Nanobody variants against a DUF721 domain-containing protein

The target is a DUF721 domain-containing protein from the Bacteroidota/Chlorobiota group.

Target sequence: MLSGFKSIKEVFENEPKLRGIRSVVKESLAVYDFFIIFPEFKKAVIPQKVEKKRLFLKIENPVWRNELKFKETEIVKKINSHFKTEIIKWIKFIS

Starting nanobody, numbered sequentially rather than by an antibody scheme: QVQLVESGGGLVQPGGSLRLSCVDSRSPPYYITRNWYRQAPGKERELVAALLPGGLTIYADSVKGRFTISRDNAKNTVYLQMRDLKPEDTAVYYCNLFDIVTLEDLPWGQGTQVTVSS

Predicted complex (target, then binder):
């Protein structure tokens, strides 16, 4: 029962069940917004999923994969900045 | 940019019904909730109903069982079906979108007046 709240913001701040829903939504958005954040990666990188704050990126070209591994911190920062909160901490680079 | 257009308000007798509509002229992002608030004269704006992703609904205790929030995805329209209206439901009703990632409200509409009076 979510009675007594003046705003939907209060509901999300005070209801533990809804914090879980928010977390799942945030993780999905890293995949959906990936090419909004990085339009330059459209032909090289396939975002697959987020799991436990780890974004899985499929990169078949090994030169690209190695270069982007070197830039992991920058990529994580840009994603989290786009959403104005920490939604991922790490990237898993796969082939 | 999201633009919200509320409609369907009016004068109604106690026990009557109204259906409020809110048209989003652009499809909102997946990560928002769709909400109805109301503000009576001299009172703070308060949450009346919310529709969350996945279909979960939230209602204020004062309207539970009388009001129903729903959405027609094909028309980009959110509804608030109000039944068994009471004088205390008199207020300006606002449609609102809320970004659950940033915890921020999108810009508010102008609202639609509902007056319940004999």
């Amino acid at each position: 029962m979510l009675s007594g709240f003046k705003s939907i913001k209060e509901v999300f701040e005070n209801e533990p069940k809804l914090r879980g829903i928010r977390s799942v939504v945030k993780e999905s958005l890293a995949v959906y917004d990936f090419f909004i954040i990085f339009p330059e990666f459209k032909k090289a990188v396939i975002p697959q999923k987020v799991e436990k704050k780890r974004l899985f990126l499929k990169i078949e070209n090994p030169v690209w994969r190695n270069e982007l591994k070197f830039k992991e911190t920058e990529i994580v920062k840009k994603i989290n900045s786009h959403f104005k909160t920490e939604i991922i901490k790490w990237i898993k680079f796969i082939s | 940019q999201v633009q919200l257009v509320e409609s369907g308000g009016g004068l109604v007798q106690p026990g009557g019904s109204l259906r409020l509509s809110c048209v989003d002229s652009r499809s909102p992002p997946y990560y928002i909730t769709r909400n109805w608030y109301r503000q009576a004269p001299g009172k703070e704006r308060e949450l009346v109903a919310a529709l969350l992703p996945g279909g979960l609904t939230i209602y204020a205790d004062s309207v539970k069982g009388r009001f129903t929030i729903s959405r027609d995805n094909a028309k980009n329209t959110v509804y608030l079906q109000m039944r068994d209206l009471k004088p205390e439901d008199t207020a300006v009703y606002y449609c609102n979108l809320f970004d659950i990632v940033t915890l921020e409200d999108l810009p508010w509409g102008q609202g639609t007046q509902v007056t319940v009076s004999s």

All structures and binding effects are computed, with variants judged by a model's score for the interface rather than by measurement.

The first variant, F98Y/E104V, has a negative predicted effect relative to the starting design. In the binder's CDR3, F98 packs against target I8, K9 and F12, while E104 has no stable contact. The variant cannot be placed on the target with confidence. An added hydroxyl may suit this largely nonpolar patch poorly, but the two edits are not separated.

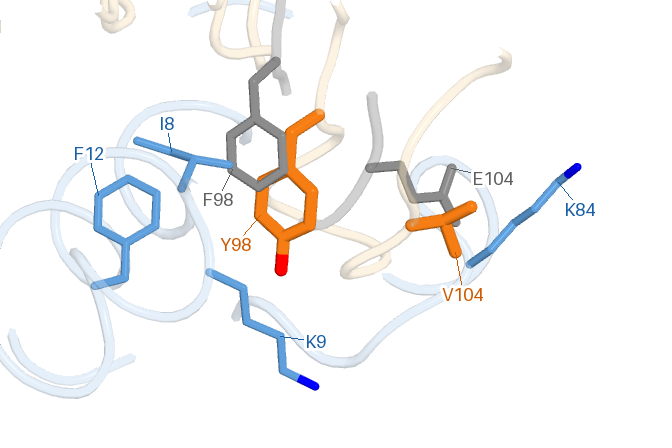
F98Y/E104V with target I8, K9, F12 and K84, showing old side chains in gray, new ones in orange and target residues in blue. Only one of the repeated predictions is pictured each time, with dashes for its possible hydrogen bonds; the description keeps to bonds found in a majority of the models.

With Y31T/L52Y, computed binding goes down. The binder's Y31, in CDR1, originally lies against target V25 and L29, and its L52, in CDR2, against target F12 and L18. The edits shrink one side chain and enlarge the other. Crowding at position 52 is possible, though no reliable pose is available to show it.

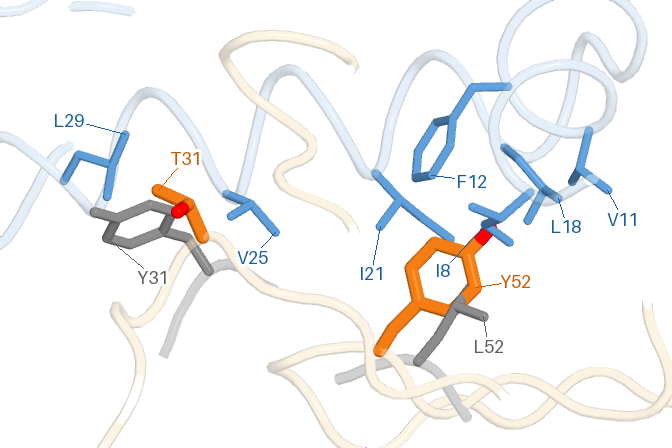
Y31T/L52Y with target F12, L18, V25, L29 and nearby residues.

L56I leaves predicted binding about level. Leucine at this CDR2 position only grazes target L18 and I21, and isoleucine grazes I21 alone. Binder I100 also loses its packing on target V25. Exchanging similar hydrophobic residues at such a light contact appears to matter little, and the starting design is kept.

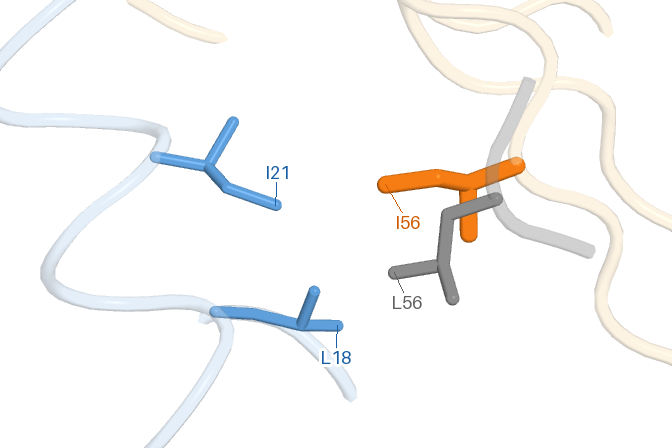
L56I with target L18 and I21.

Y31S/I100V also scores about the same as the starting design. Binder S31 only brushes target V25 and L29, while neighboring binder Y30 gains packing on target S28 and L29, perhaps compensating. In CDR3, V100 keeps isoleucine's packing on target F12 and V25 and its backbone hydrogen bond to target R22. A slightly smaller branched hydrophobe seems adequate there. Neither edit is carried forward.

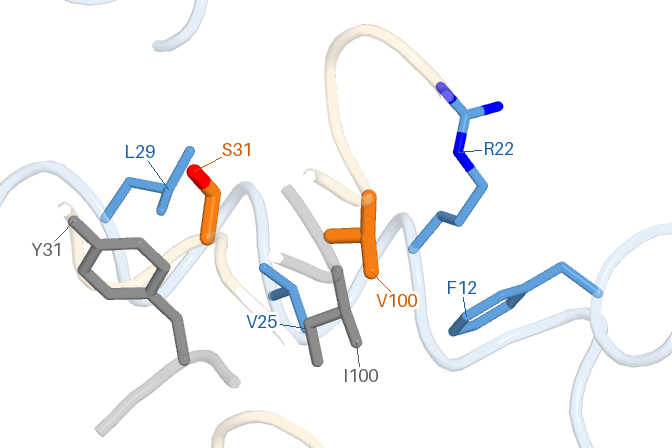
Y31S/I100V with target F12, R22, V25 and L29.

N35F/I100T is inferior by the score. It puts a bulky ring where the binder's CDR1 residue N35 meets target I8, and a hydroxyl where binder I100 meets the nonpolar target F12 and V25. Either could be unfavorable, but the modelled complex is too uncertain to assign a cause.

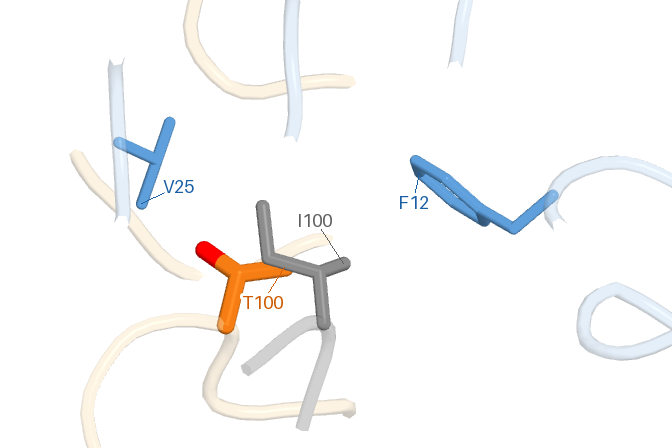
I100T with target F12 and V25, the variant overlaid on the earlier design's pose.

For Y31W/T33M, the predicted effect is neutral. In CDR1, W31 retains target L29 but loses V25, while the longer M33 adds target I8 to threonine's contact with F12. Binder Y30 gains a hydrogen bond to target S28 and packing on L29, and binder V101 loses target K26. The larger side chains fit without a net benefit and are not retained.

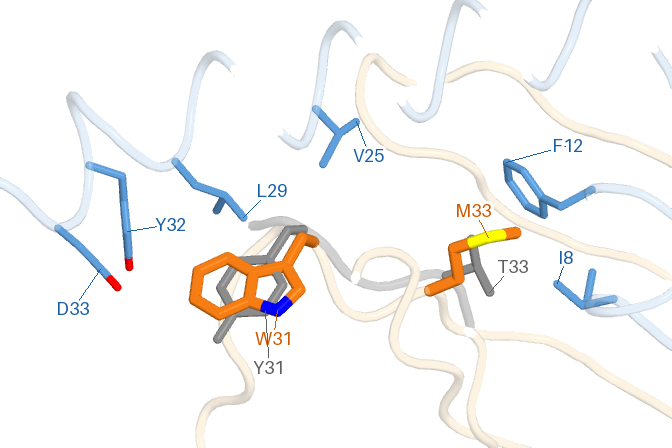
Y31W/T33M with target I8, F12, V25, L29, Y32 and D33.

Computed binding goes down with L52V/I100Y. Binder L52 and I100 both contact target F12 in the starting design, so the variant alters two of that ring's partners at once. Tyrosine may be too large for the space beside target F12 and V25, although the pose is unreliable and neither edit is isolated.

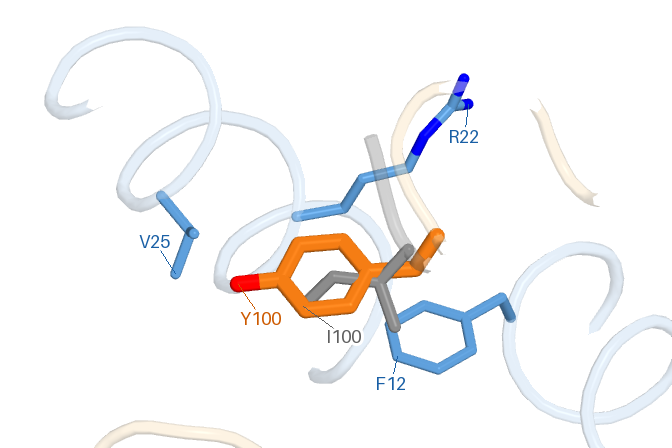
I100Y with target F12, R22 and V25.

G54L/I58L has a positive predicted effect and becomes the best design so far. In CDR2, G54 has no stable contact, whereas L54 lightly touches target V24. Binder position 58 trades packing on target L2 for light contact with I8, V11 and L18. Elsewhere, binder Y30, P53 and L56 gain packing on target L29, V25 and I21, respectively, while framework L47 and D61 lose some contacts near the target's N-terminus. The gain may come from CDR2 settling more closely against the hydrophobic helical surface.

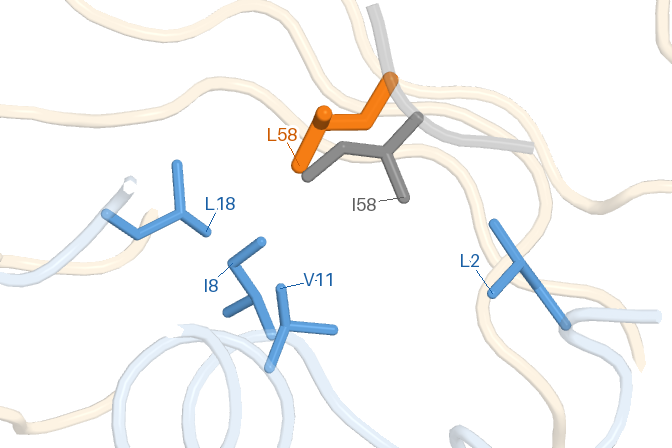
I58L with target L2, I8, V11 and L18.

With A50F/L103Q, computed binding falls sharply from the best design so far. The binder's small CDR2 residue A50 sits just within reach of target I8, and its CDR3 residue L103 packs against target R22. Phenylalanine may lack room, and glutamine is less suited to packing along arginine's aliphatic stem. Neither explanation can be checked, because no dependable pose emerges.

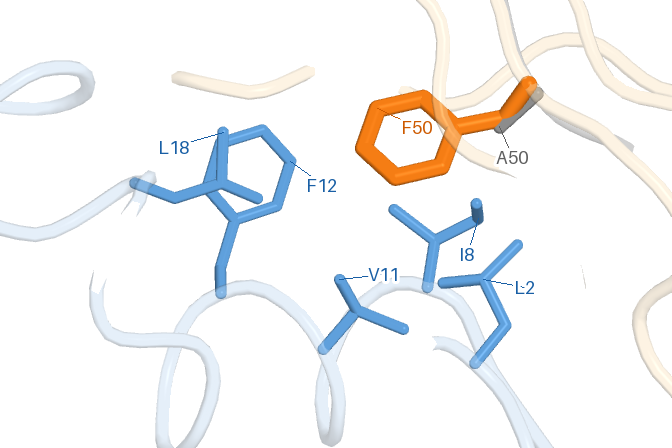
A50F with target L2, I8, V11, F12 and L18.

L52V alone is superior by the score and is carried forward. Leucine packs on target F12 and L18, whereas valine packs on L18 and I21. Binder L58 gains packing on target L18 and binder L47 regains target S7, while binder P53 loses its packing on target V25. The shorter side chain may let CDR2 fit more snugly. This result points toward I100Y as the liability in L52V/I100Y, although the background now differs.

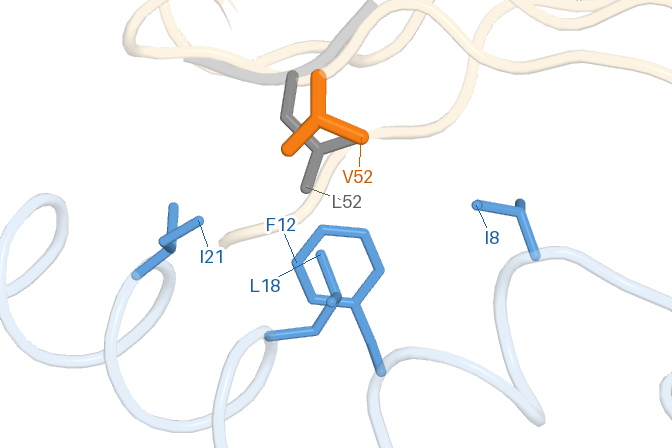
L52V with target I8, F12, L18 and I21.

The predicted effect of L58Y/V101I is negative. Binder Y58 gives up leucine's packing on target L2 and L18 for F5, V11 and E15. In CDR3, I101 keeps the backbone hydrogen bond to target R22 and the packing on L29, and adds K26. Framework L47 loses target L2, and framework D61 loses its hydrogen bond to target S3. A disturbed hold on the target's N-terminus may outweigh the new contacts, but the edits are not separated.

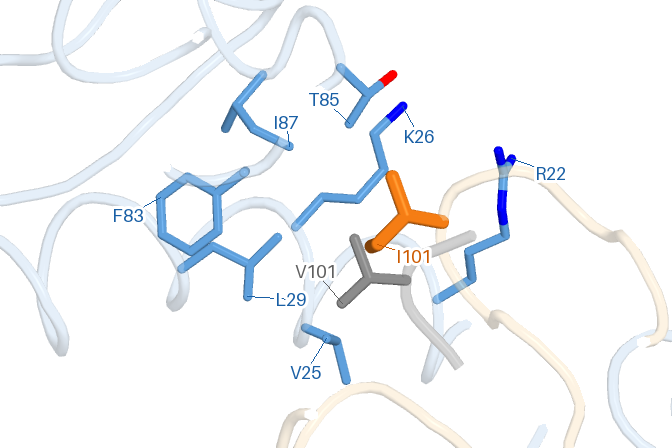
V101I with target R22, V25, K26, L29 and nearby residues.

I100A is inferior to the best design so far by the score. Alanine keeps the backbone hydrogen bond to target R22 and still touches F12, but no longer reaches V25. Binder P53 picks up target V25, and binder V52 shifts from target I21 toward F12, without making up the loss. Since valine was tolerated in an earlier pair, position 100 probably needs enough nonpolar bulk to fill the space between target F12 and V25.

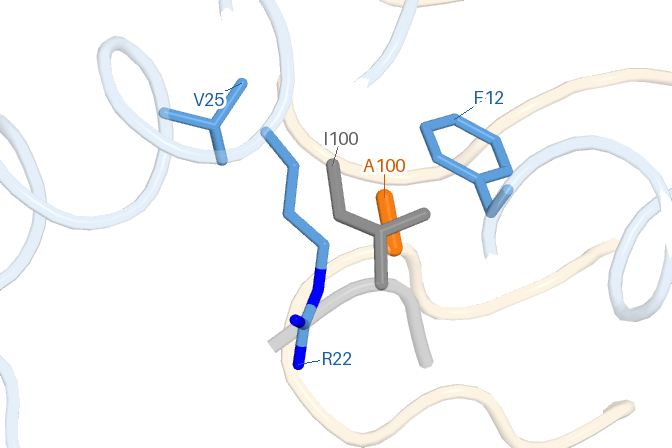
I100A with target F12, R22 and V25.

Y31N/F98I has a strongly negative predicted effect. Binder N31 keeps target L29 but loses the contact tyrosine now makes with F83. Binder I98 keeps only target I8, giving up K9 and F12, and binder D61 loses its hydrogen bond to target S3. Because position 31 has accepted both serine and tryptophan in other pairs, loss of the aromatic ring at 98 is the likelier cause, though it is not isolated.

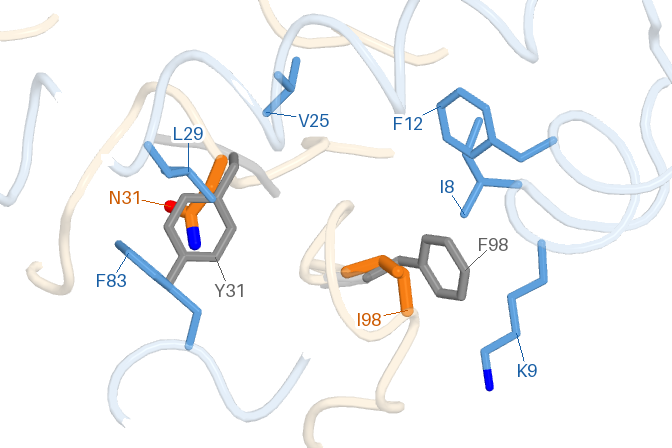
Y31N/F98I with target I8, K9, F12, V25, L29 and F83.

Y31R/P53R leaves computed binding essentially unchanged and is not kept. Binder R31 only skims target V25 and L29, in place of tyrosine's packing on L29 and F83. In CDR2, R53 packs on target I21, which proline only grazes, while binder V52 loses that contact. Long, flexible arginines may be tolerated because their charged tips can point toward solvent.

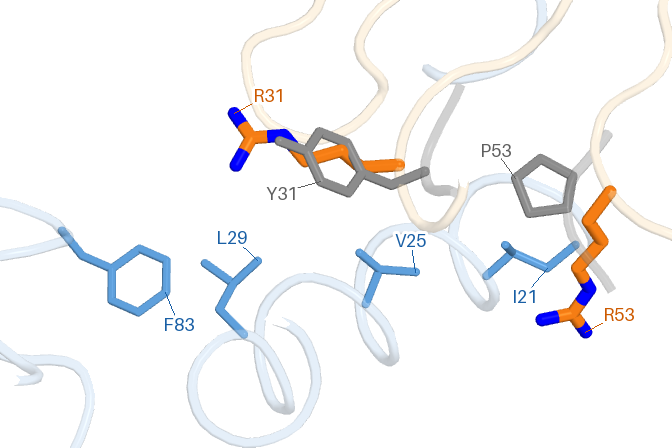
Y31R/P53R with target I21, V25, L29 and F83.

Computed binding goes down with the reversion L54G. In the best design so far, binder L54 packs on target I21, and glycine offers no lasting contact. Binder V52 also loses target I21, while binder Y30 and Y31 lose target L29 and F83, respectively, despite some gains elsewhere. This single edit supports a contribution from L54 itself, probably through covering the hydrophobic helix face.

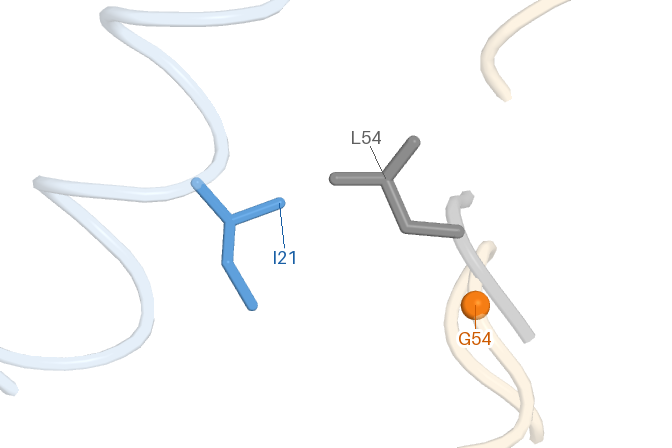
L54G with target I21.

Y30W/T33S has a positive predicted effect and becomes the best design so far. Binder Y30 packs on target L29 and Y32. W30 keeps both, adds V25 and S28, and forms a hydrogen bond to target D33. Binder S33 preserves threonine's contact with target F12. Binder L54 gains target V25, and binder V52 moves from target I21 to F12. The broad indole, with its hydrogen-bond donor, plausibly suits this mixed surface, but the gain belongs to the pair.

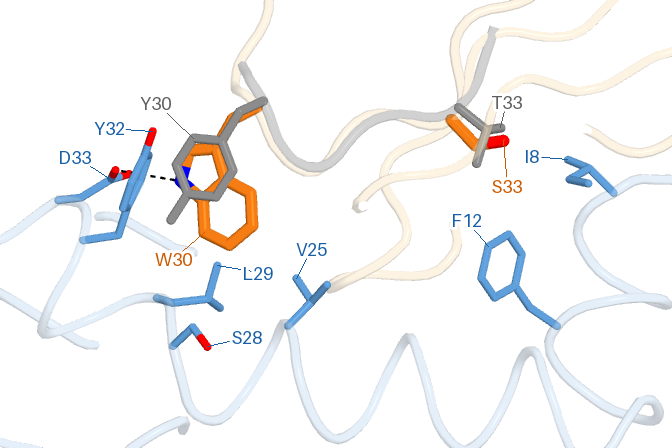
Y30W/T33S with target F12, V25, S28, L29, Y32 and D33.

I100N/D105S is far inferior by the score. Binder I100 packs on target F12, R22 and V25 and hydrogen bonds to R22 through its backbone, whereas N100 only brushes R22, V25 and K26. Binder V101 also loses its backbone hydrogen bond to target R22. Binder position 105, also in CDR3, grazes target I8 both before and after. A polar amide at the hydrophobic site of position 100 is the more likely cause, consistent with the earlier edits there.

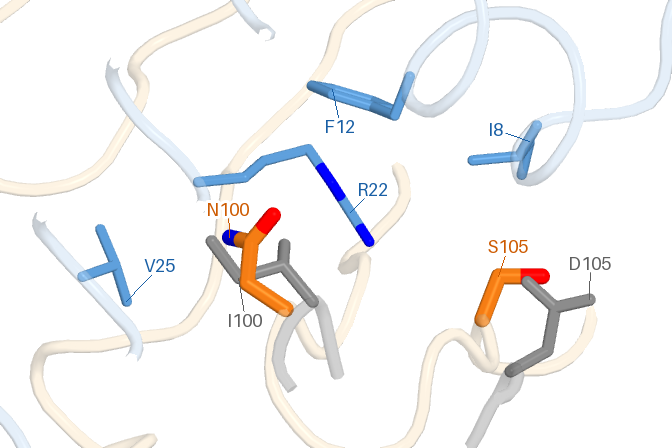
I100N/D105S with target I8, F12, R22 and V25.

The best design overall carries Y30W/T33S/L52V/G54L/I58L. Its predicted binding is far stronger than that of the starting design, and its interface is modelled with confidence.

Final sequence: QVQLVESGGGLVQPGGSLRLSCVDSRSPPWYISRNWYRQAPGKERELVAALVPLGLTLYADSVKGRFTISRDNAKNTVYLQMRDLKPEDTAVYYCNLFDIVTLEDLPWGQGTQVTVSS

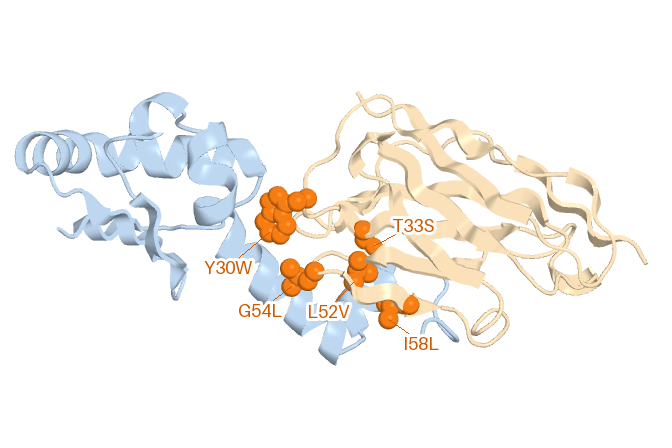
The whole final complex, with the target in pale blue, the binder in pale orange and side chains that differ from the start as orange spheres.

The predictions favor a binder that covers the target's hydrophobic helical face with well-sized nonpolar side chains. In CDR3, they favor phenylalanine at 98 against target I8, K9 and F12, and isoleucine or possibly valine at 100 against target F12 and V25, with the backbone at 100 and 101 hydrogen bonding to target R22. In CDR2, they favor a compact valine at 52 and leucine at 54 against target I21, V24 and V25, with L58 retained beside target L2 and L18. In CDR1, they favor tryptophan at 30, spanning target V25 to D33, together with serine at 33. Framework Y37, E44, L47 and D61 hold the target's N-terminal segment, including a salt bridge from binder E44 to target K6, although this hold is only lightly probed by the edits. Binder position 31 appears comparatively tolerant.

The predictions most directly disfavor alanine at binder position 100 and glycine at 54. On the weaker evidence of paired edits, they also disfavor polar or aromatic residues at 100, replacement of F98 or L103, and aromatic rings at 35, 50, 52 and 58.